Tuning a nanobody against a helical target surface

Our starting design is a nanobody of 116 residues, modelled against the helices of a protein from Pentapetalae annotated as a putative angiotensin-converting enzyme 2, or possibly one domain of it. The structures here are computed, so every effect on binding is a prediction and none is a measurement.

Target: MGEPSSSSSSSSASYIHMVQHLIEKCLIFHMTKEECMEALSKHANIKPVITSTVWKELEKENKEFFEAYAKSKSKDERMSEEETNQMLQKIISDSSKGSTND

Starting nanobody: EVQLQASGGGLVQAGGSLRLSCAASRSDIIFINMGWYRQAPGKQRELVASISYGGTTNYPDSVKGRFAISRDNAENTVYLQMNSLKPEDTAVYYCNTKALFYGEFWGQGTQVTVSS

This is the structural model for those sequences.
């Protein structure tokens, strides 16, 4: 049972939302799926299979975006792996506290 | 929570040009689609231009060749260049965005009036 359903399911839906949110941050930092899987495994203890499953569902629902994302990204525009991991650690820490301020 | 701030409307003579812009209040959201709609009094709101994240554009025939949409993904801003304006282009123009995770957002609208 890996997918949330339309039935109420408080902890599973919350977990999937967290994974989606972290994936969005990886996308902002121009990470590939594989980089995202590794970073979330290392820094958030998320099994790579979960990240991969959520990523694939996002691709299915947003084909044009992910095709453009893969084409338009330049290696010169990417943050280094070290910088990305440090930023992800901060984002994960801040997300657990529920910050609401701009 | 996401606010869209549109600007650039106003009064212009037929044949003139205007440039609309619309900026989102947040830079930490991915918008998969951005666009402009318009609504004249007594008419239904209609698409004027849309642009995907990757730059694919769509225009109805009524504005094709006269209007050009563009976007700045780093600033989460969408633009509409309107050339060769006609009195029939008079309407309130609304920007619209579709976020990857957070659904759809609409701006408040900006009035464009084209006089002969």
């Amino acid at each position: 049972m890996g997918e949330p359903s339309s039935s109420s399911s408080s902890s599973s839906a919350s977990y999937i939302h967290m994974v989606q949110h972290l994936i969005e941050k990886c996308l902002i930092f121009h990470m590939t799926k594989e980089e995202c899987m590794e970073a979330l495994s290392k820094h958030a203890n998320i099994k790579p299979v979960i990240t991969s499953t959520v990523w694939k569902e996002l691709e299915k629902e947003n084909k044009e975006f992910f095709e453009a994302y893969a084409k338009s990204k330049s290696k010169d525009e990417r943050m280094s792996e070290e910088e990305t991991n440090q930023m992800l650690q901060k984002i994960i820490s801040d997300s657990s506290k529920g910050s609401t301020n701009d | 929570e996401v606010q869209l701030q549109a600007s650039g409307g106003g009064l212009v003579q037929a044949g003139g040009s205007l440039r609309l812009s619309c900026a989102a209040s947040r830079s930490d959201i991915i918008f998969i689609n951005m666009g402009w709609y318009r609504q004249a009094p007594g008419k239904q709101r209609e698409l004027v231009a849309s642009i995907s994240y990757g730059g694919t554009t769509n225009y109805p025939d009524s504005v094709k060749g006269r209007f050009a949409i563009s976007r700045d993904n780093a600033e989460n801003t969408v633009y509409l260049q309107m050339n060769s304006l006609k009195p029939e282009d008079t309407a309130v123009y609304y920007c619209n965005t579709k976020a990857l995770f957070y659904g759809e957002f609409w701006g408040q609208g900006t009035q464009v009036t084209v006089s002969s």

Residues are numbered sequentially along each chain, without an antibody numbering scheme. All three binding loops take part. In CDR1, D28 forms a salt bridge and a backbone hydrogen bond with the target's K25, I30 lies against the target's E24, L27, I28 and F65, and I32 also meets F65. In CDR2, Y53 rests on the target's F65 and A68, while S52 and T56 hydrogen-bond to its E64. In CDR3, L100 touches the target's loop residue N62, and F101 its Q20, E24 and L58.

Each variant is made from the running best and compared with it. Mutations are always in the nanobody, and the partners they touch belong to the target.

1. T56Y puts a large aromatic residue in place of the CDR2 threonine that hydrogen-bonds to E64. The mutation is predicted to be tolerated, and the running best stays as it is. Tyrosine leans against E64, and the nanobody's G54 gains a backbone hydrogen bond to that glutamate, perhaps making up for the one lost.

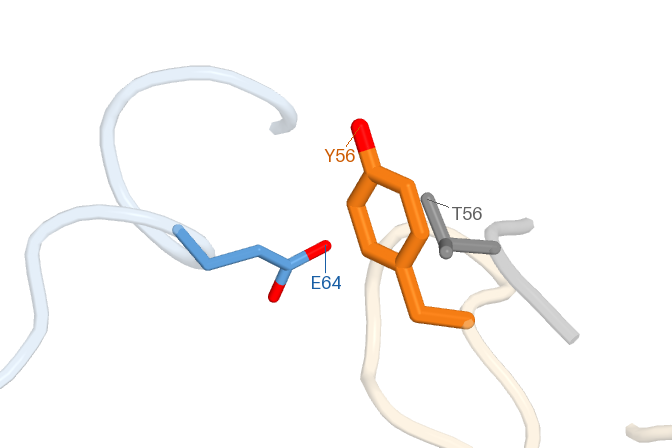
T56Y beside the target's E64, with the old side chain in gray, the new one in orange and target residues in blue. Each close-up shows one of several predicted models, with close polar atoms joined by dashes; the text goes by what most predictions agree on, which may be fewer bonds.

2. I32H replaces a CDR1 isoleucine that sits against F65. This is predicted to be very damaging, and we keep the isoleucine. The variant has no reliable placement on the target, so we cannot read new contacts. A polar imidazole is probably a poor substitute for a branched hydrocarbon next to a phenyl ring.

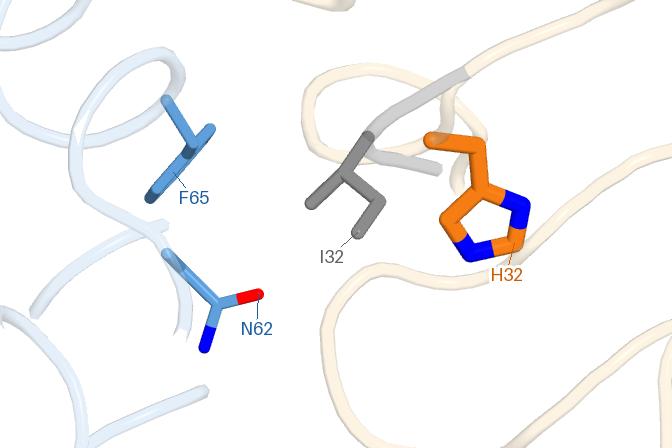
I32H superimposed on the earlier pose, near the target's N62 and F65.

3. Y102H changes a CDR3 tyrosine that only grazes H21 and E24. Histidine is predicted to be helpful, and the variant becomes the running best. It makes no consistent contact with the target in this model, so the contacts do not explain the gain.

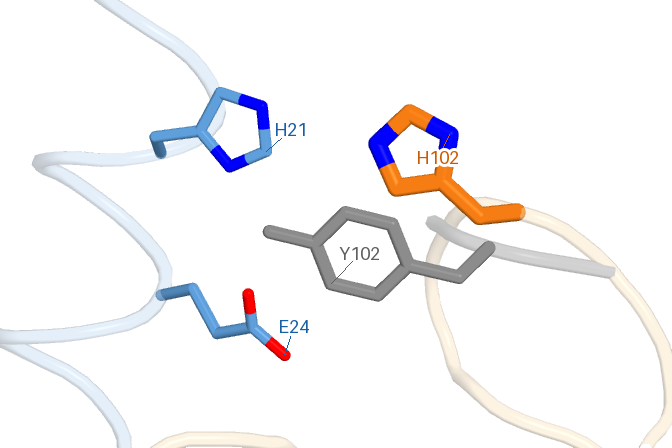
Y102H with the target's H21 and E24.

4. I30T alters the CDR1 residue that makes a backbone hydrogen bond with E24 and nestles among E24, L27, I28 and F65. The change is predicted to be severely harmful and is dropped. No trustworthy pose emerges. Threonine is branched like isoleucine, but it is smaller and brings a hydroxyl into a largely hydrophobic patch, where it would probably shed water without finding a good partner.

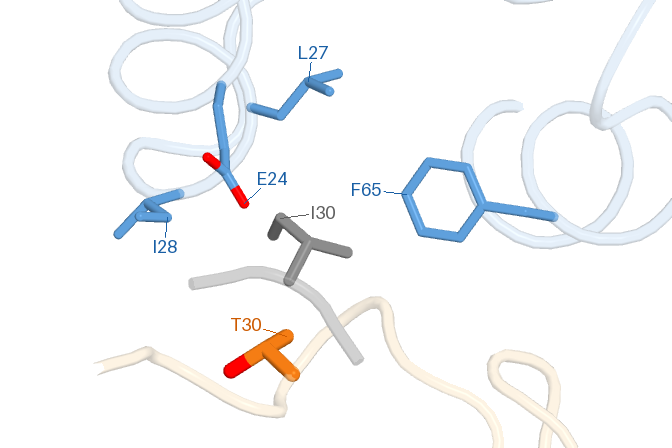
I30T overlaid on the earlier pose, among the target's E24, L27, I28 and F65.

5. D28N/I30V/Y53T removes a charge and shrinks two side chains. In the running best, D28 just brushes E24 and I28, I30 occupies its hydrophobic patch, and Y53 lies on F65. Together the mutations are predicted to be highly damaging, and none is kept. The model cannot settle on a binding position. Less coverage of F65 is a plausible cause, but we cannot separate the three changes.

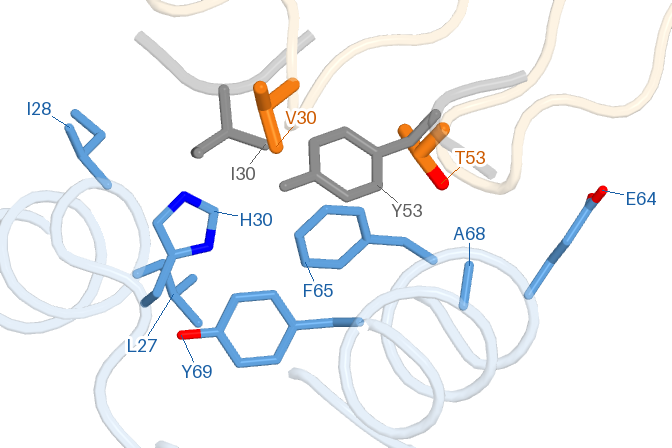
I30V and Y53T placed on the earlier pose, with target residues including L27, I28, F65, A68 and Y69.

6. D28V changes that lightly touching aspartate alone, this time to a hydrophobic residue. It is predicted to be harmful, so aspartate stays. Valine makes a backbone hydrogen bond with K25 but cannot form the salt bridge seen in the starting design. Losing a negative charge near the lysine may be the cost, although that bridge is not present in every model.

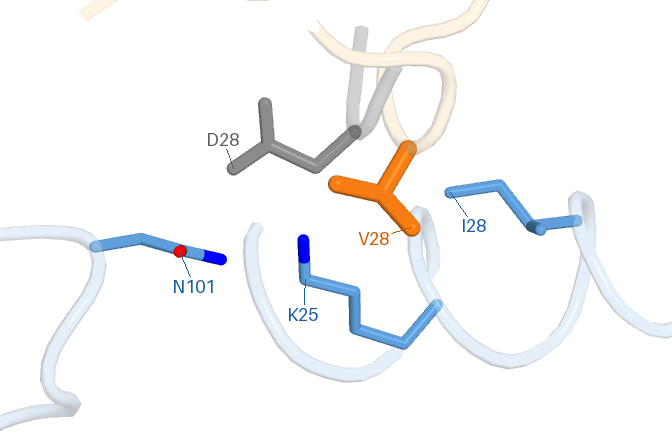
D28V near the target's K25, I28 and N101.

7. F101L swaps the CDR3 ring that contacts Q20, E24 and L58 for an aliphatic side chain. This is predicted to be strongly advantageous, giving us a new running best. Leucine keeps Q20 and E24, gives up L58 and picks up H21. Its contacts now lie along one helix, which suggests that the smaller, more flexible shape fits that surface better.

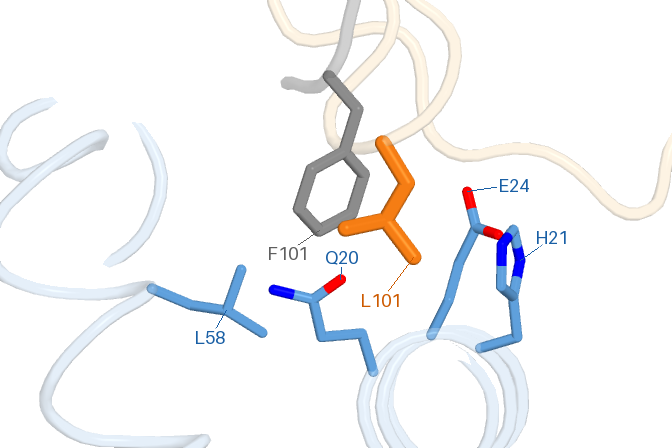
F101L with the target's Q20, H21, E24 and L58.

8. I30V, now by itself, trims one carbon from the isoleucine that meets E24, L27, I28 and F65. The trim is predicted to be harmless but brings no gain, so the running best is unchanged. Valine loses L27 while retaining the other contacts and the backbone hydrogen bond to E24. Since valine and threonine are similar in size, the trouble in variant 4 was probably polarity.

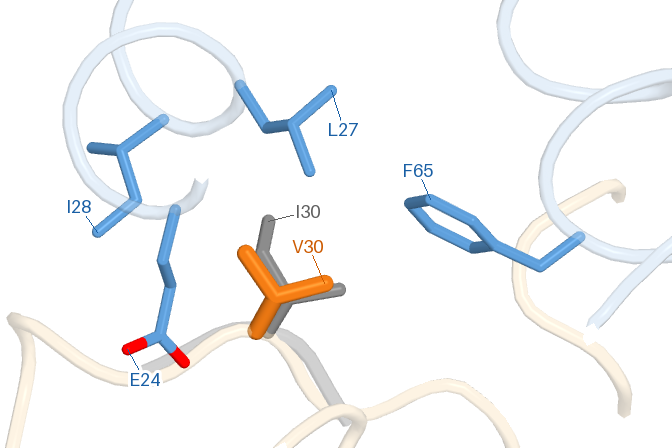
I30V among the target's E24, L27, I28 and F65.

9. R26V/I30F/Y53F removes an arginine close to the like-charged K25, enlarges the residue in the L27, I28 and F65 patch, and takes the hydroxyl off the tyrosine on F65. The combination is predicted to be very harmful and is set aside. V26 has no lasting contact. F30 keeps the backbone bond to E24 but no longer lies against that residue, and it reaches Y69, while F53 spreads over F65, A68 and Y69. Broader contact need not mean better fit: the rings may crowd the site, though no single mutation can be blamed.

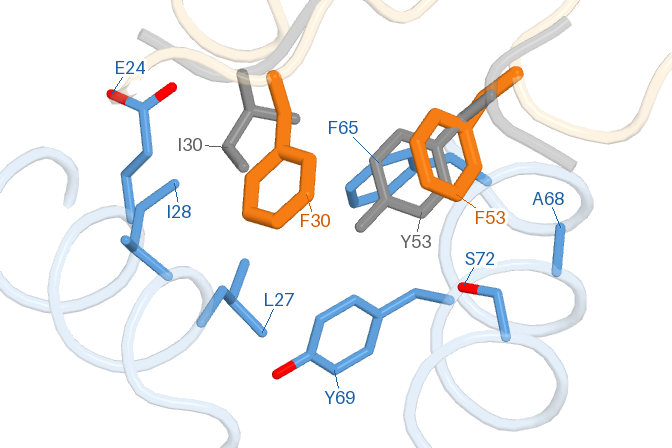
I30F and Y53F with target residues including L27, I28, F65, A68 and Y69.

10. N33E adds a negative charge at a CDR1 position with no regular partner on the target. The prediction is that it is tolerated, and it is not carried forward. Glutamate finds no partner either, which probably explains why it matters so little.

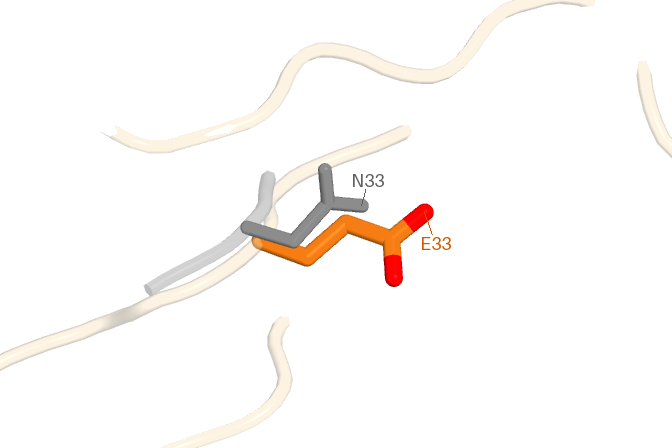
N33E, with no target residue close enough to be drawn.

11. G54M gives a long side chain to a CDR2 glycine that lightly touches A68. Methionine is predicted to be harmless, with no advantage over the running best, which we keep. It does lie against A68 and Y69. There seems to be room here, but filling it earns little.

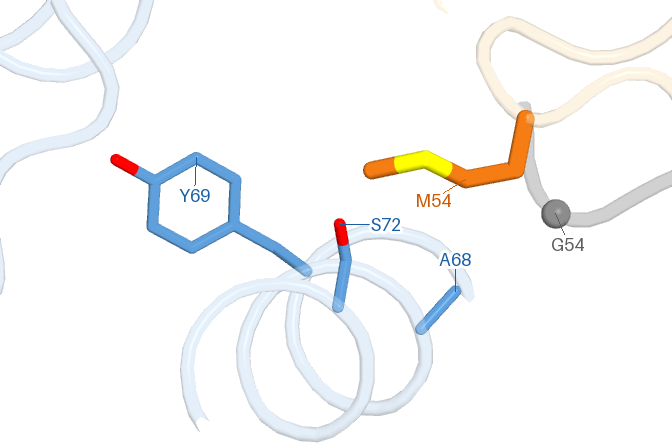
G54M beside the target's A68, Y69 and S72.

12. Y53R exchanges the tyrosine on F65 for a long, positively charged residue. We leave this one behind, as it is predicted to be severely damaging. Arginine still reaches F65, so simply touching that ring is not enough. The surface probably prefers a broad, uncharged aromatic face to a flexible chain with a strongly hydrated tip.

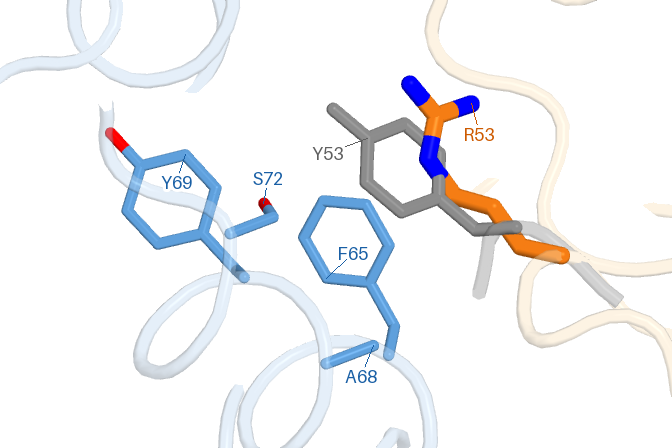
Y53R with the target's F65, A68, Y69 and S72.

13. L100G removes the CDR3 side chain that rests on N62. The loss is predicted to be highly harmful, and leucine is retained. The variant lacks a dependable pose. Glycine may both leave a gap at the interface and loosen the loop that presents the neighbouring L101.

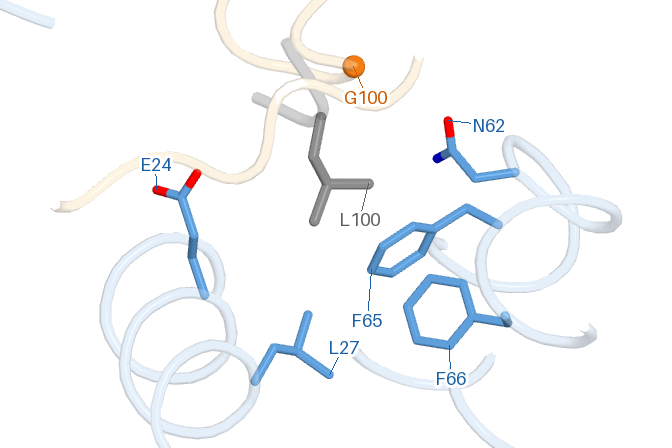
L100G superimposed on the earlier pose, near the target's E24, L27, N62, F65 and F66.

14. Y53T/L100V/L101F shrinks the residues on F65 and N62, and restores phenylalanine where leucine meets Q20, H21 and E24. This set is predicted to be very damaging and is discarded. Again the placement is uncertain. L101F undoes an earlier large gain and so probably contributes, which leaves the roles of the other mutations unresolved.

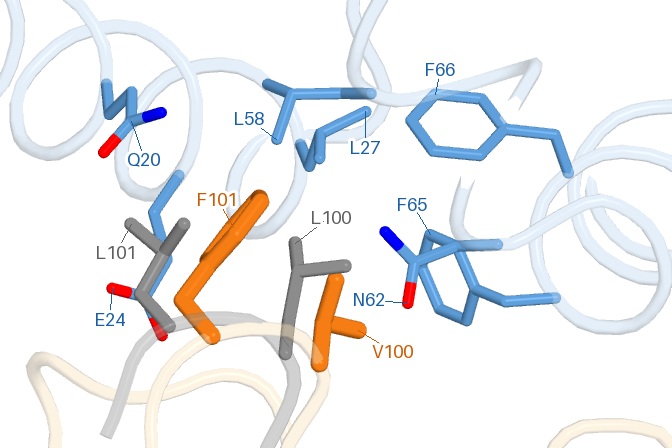
L101F and L100V with target residues including Q20, E24, L58, N62 and F65.

15. F31V/L101F/H102Y changes a CDR1 residue with no stable contact and returns two CDR3 positions to their starting identities. In the running best, L101 meets Q20, H21 and E24, and H102 now hydrogen-bonds to E24. The variant is predicted to be harmful and goes no further. V31 stays out of contact, F101 shifts back to Q20, E24 and L58, and Y102 merely skims H21. Losing the leucine's fit and the histidine's bond could account for this, while the effect of F31V is unknown.

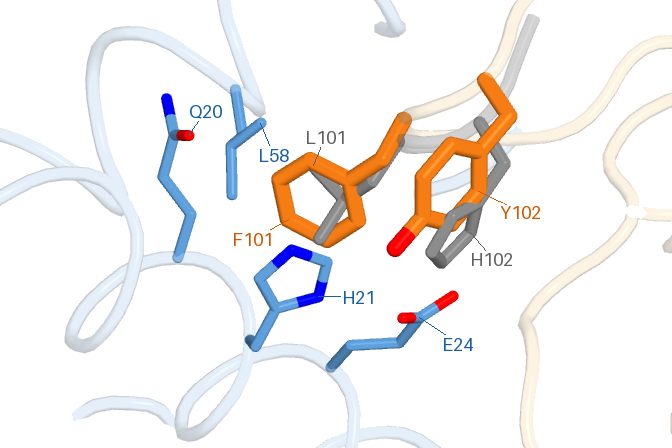
L101F and H102Y with the target's Q20, H21, E24 and L58.

16. I30V/Y53V/H102D shortens the residue in the hydrophobic patch, removes the ring on F65, and puts an acid in place of the histidine bonded to E24. These mutations are predicted to be severely harmful, leaving the running best in place. No convincing pose is found. Because I30V alone was tolerated, suspicion falls on the missing ring, on repulsion between aspartate and E24, or on both.

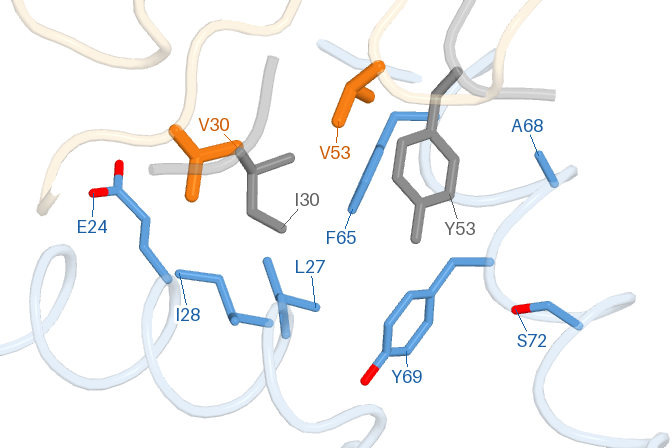
I30V and Y53V with target residues including E24, L27, I28, F65 and A68.

17. S52G removes a CDR2 hydroxyl from a residue that, in the running best, only brushes E64. It is predicted to be tolerated, without improvement, and serine remains. Glycine has no persistent contact. Along with variant 1, this suggests that neither hydroxyl near E64 is essential by itself.

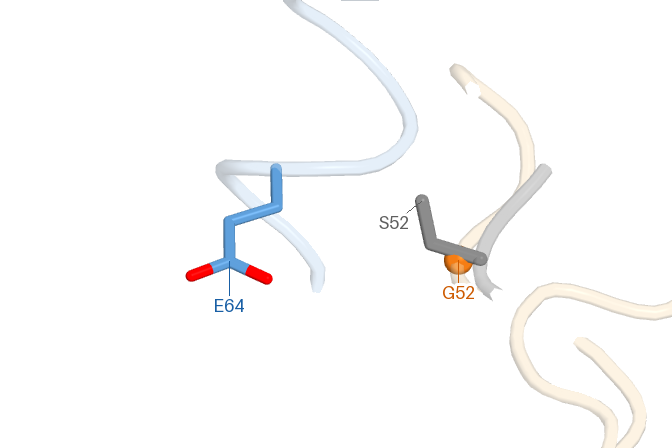
S52G beside the target's E64.

18. I30V/F31I/A99S trims the isoleucine against E24, L27, I28 and F65, and changes a CDR1 and a CDR3 residue that have no regular target contacts. The combination is predicted to be advantageous and becomes the running best. V30 holds all the isoleucine's contacts, including L27 and the backbone bond, while I31 and S99 gain no steady partners. Since I30V alone was neutral, the other mutations may help by shaping the loops, but the contacts do not tell us.

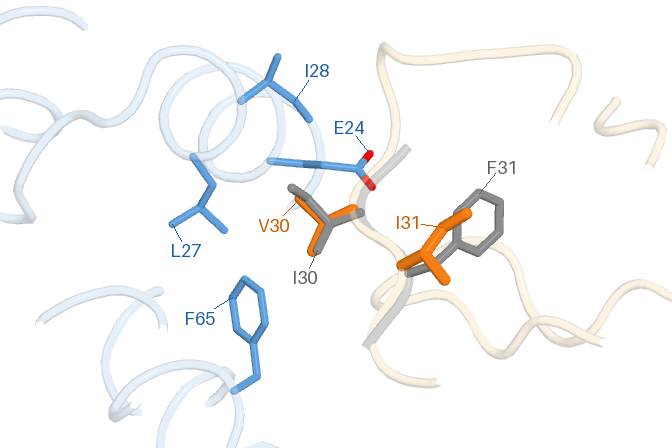
I30V and F31I with the target's E24, L27, I28 and F65.

That last variant is the best overall. It carries I30V/F31I/A99S/F101L/Y102H relative to the start, has a confidently modelled interface, and is predicted to bind much better than the starting design.

Final nanobody: EVQLQASGGGLVQAGGSLRLSCAASRSDIVIINMGWYRQAPGKQRELVASISYGGTTNYPDSVKGRFAISRDNAENTVYLQMNSLKPEDTAVYYCNTKSLLHGEFWGQGTQVTVSS

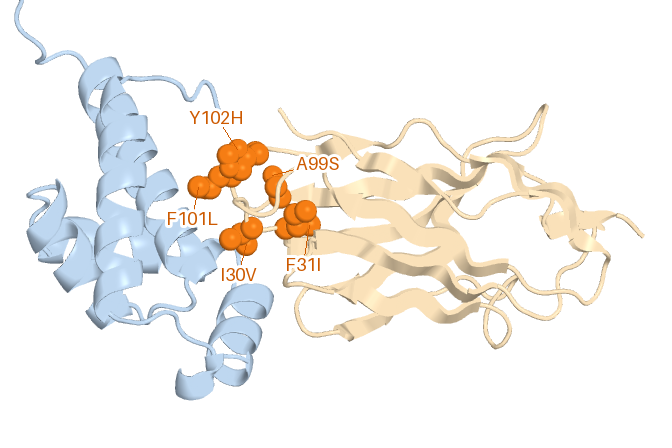
The final complex, with the target in pale blue, the nanobody in pale orange and the side chains that differ from the start as orange spheres.

So what does this target want? The predictions favor hydrophobic cover for its L27, I28 and F65, supplied by isoleucine or valine at nanobody position 30, isoleucine at 32 and tyrosine at 53. In CDR3, they favor leucine at 100 against the target's N62, leucine at 101 along its Q20, H21 and E24, and histidine at 102, which can hydrogen-bond to E24. Aspartate at 28 is preferred to valine near the target's K25. Nanobody positions 33, 52, 54 and 56 each accept the substitution tried, without benefit.

The predictions argue against threonine at 30, histidine at 32 or arginine at 53, all of which bring polarity to the surface around the target's F65, and against glycine at 100 or phenylalanine at 101. Phenylalanine at 30, small residues at 53 and aspartate at 102 also deserve caution, though they appear only in combinations. Above all, the models favor nonpolar side chains that fit these helices over ones that simply reach more of them.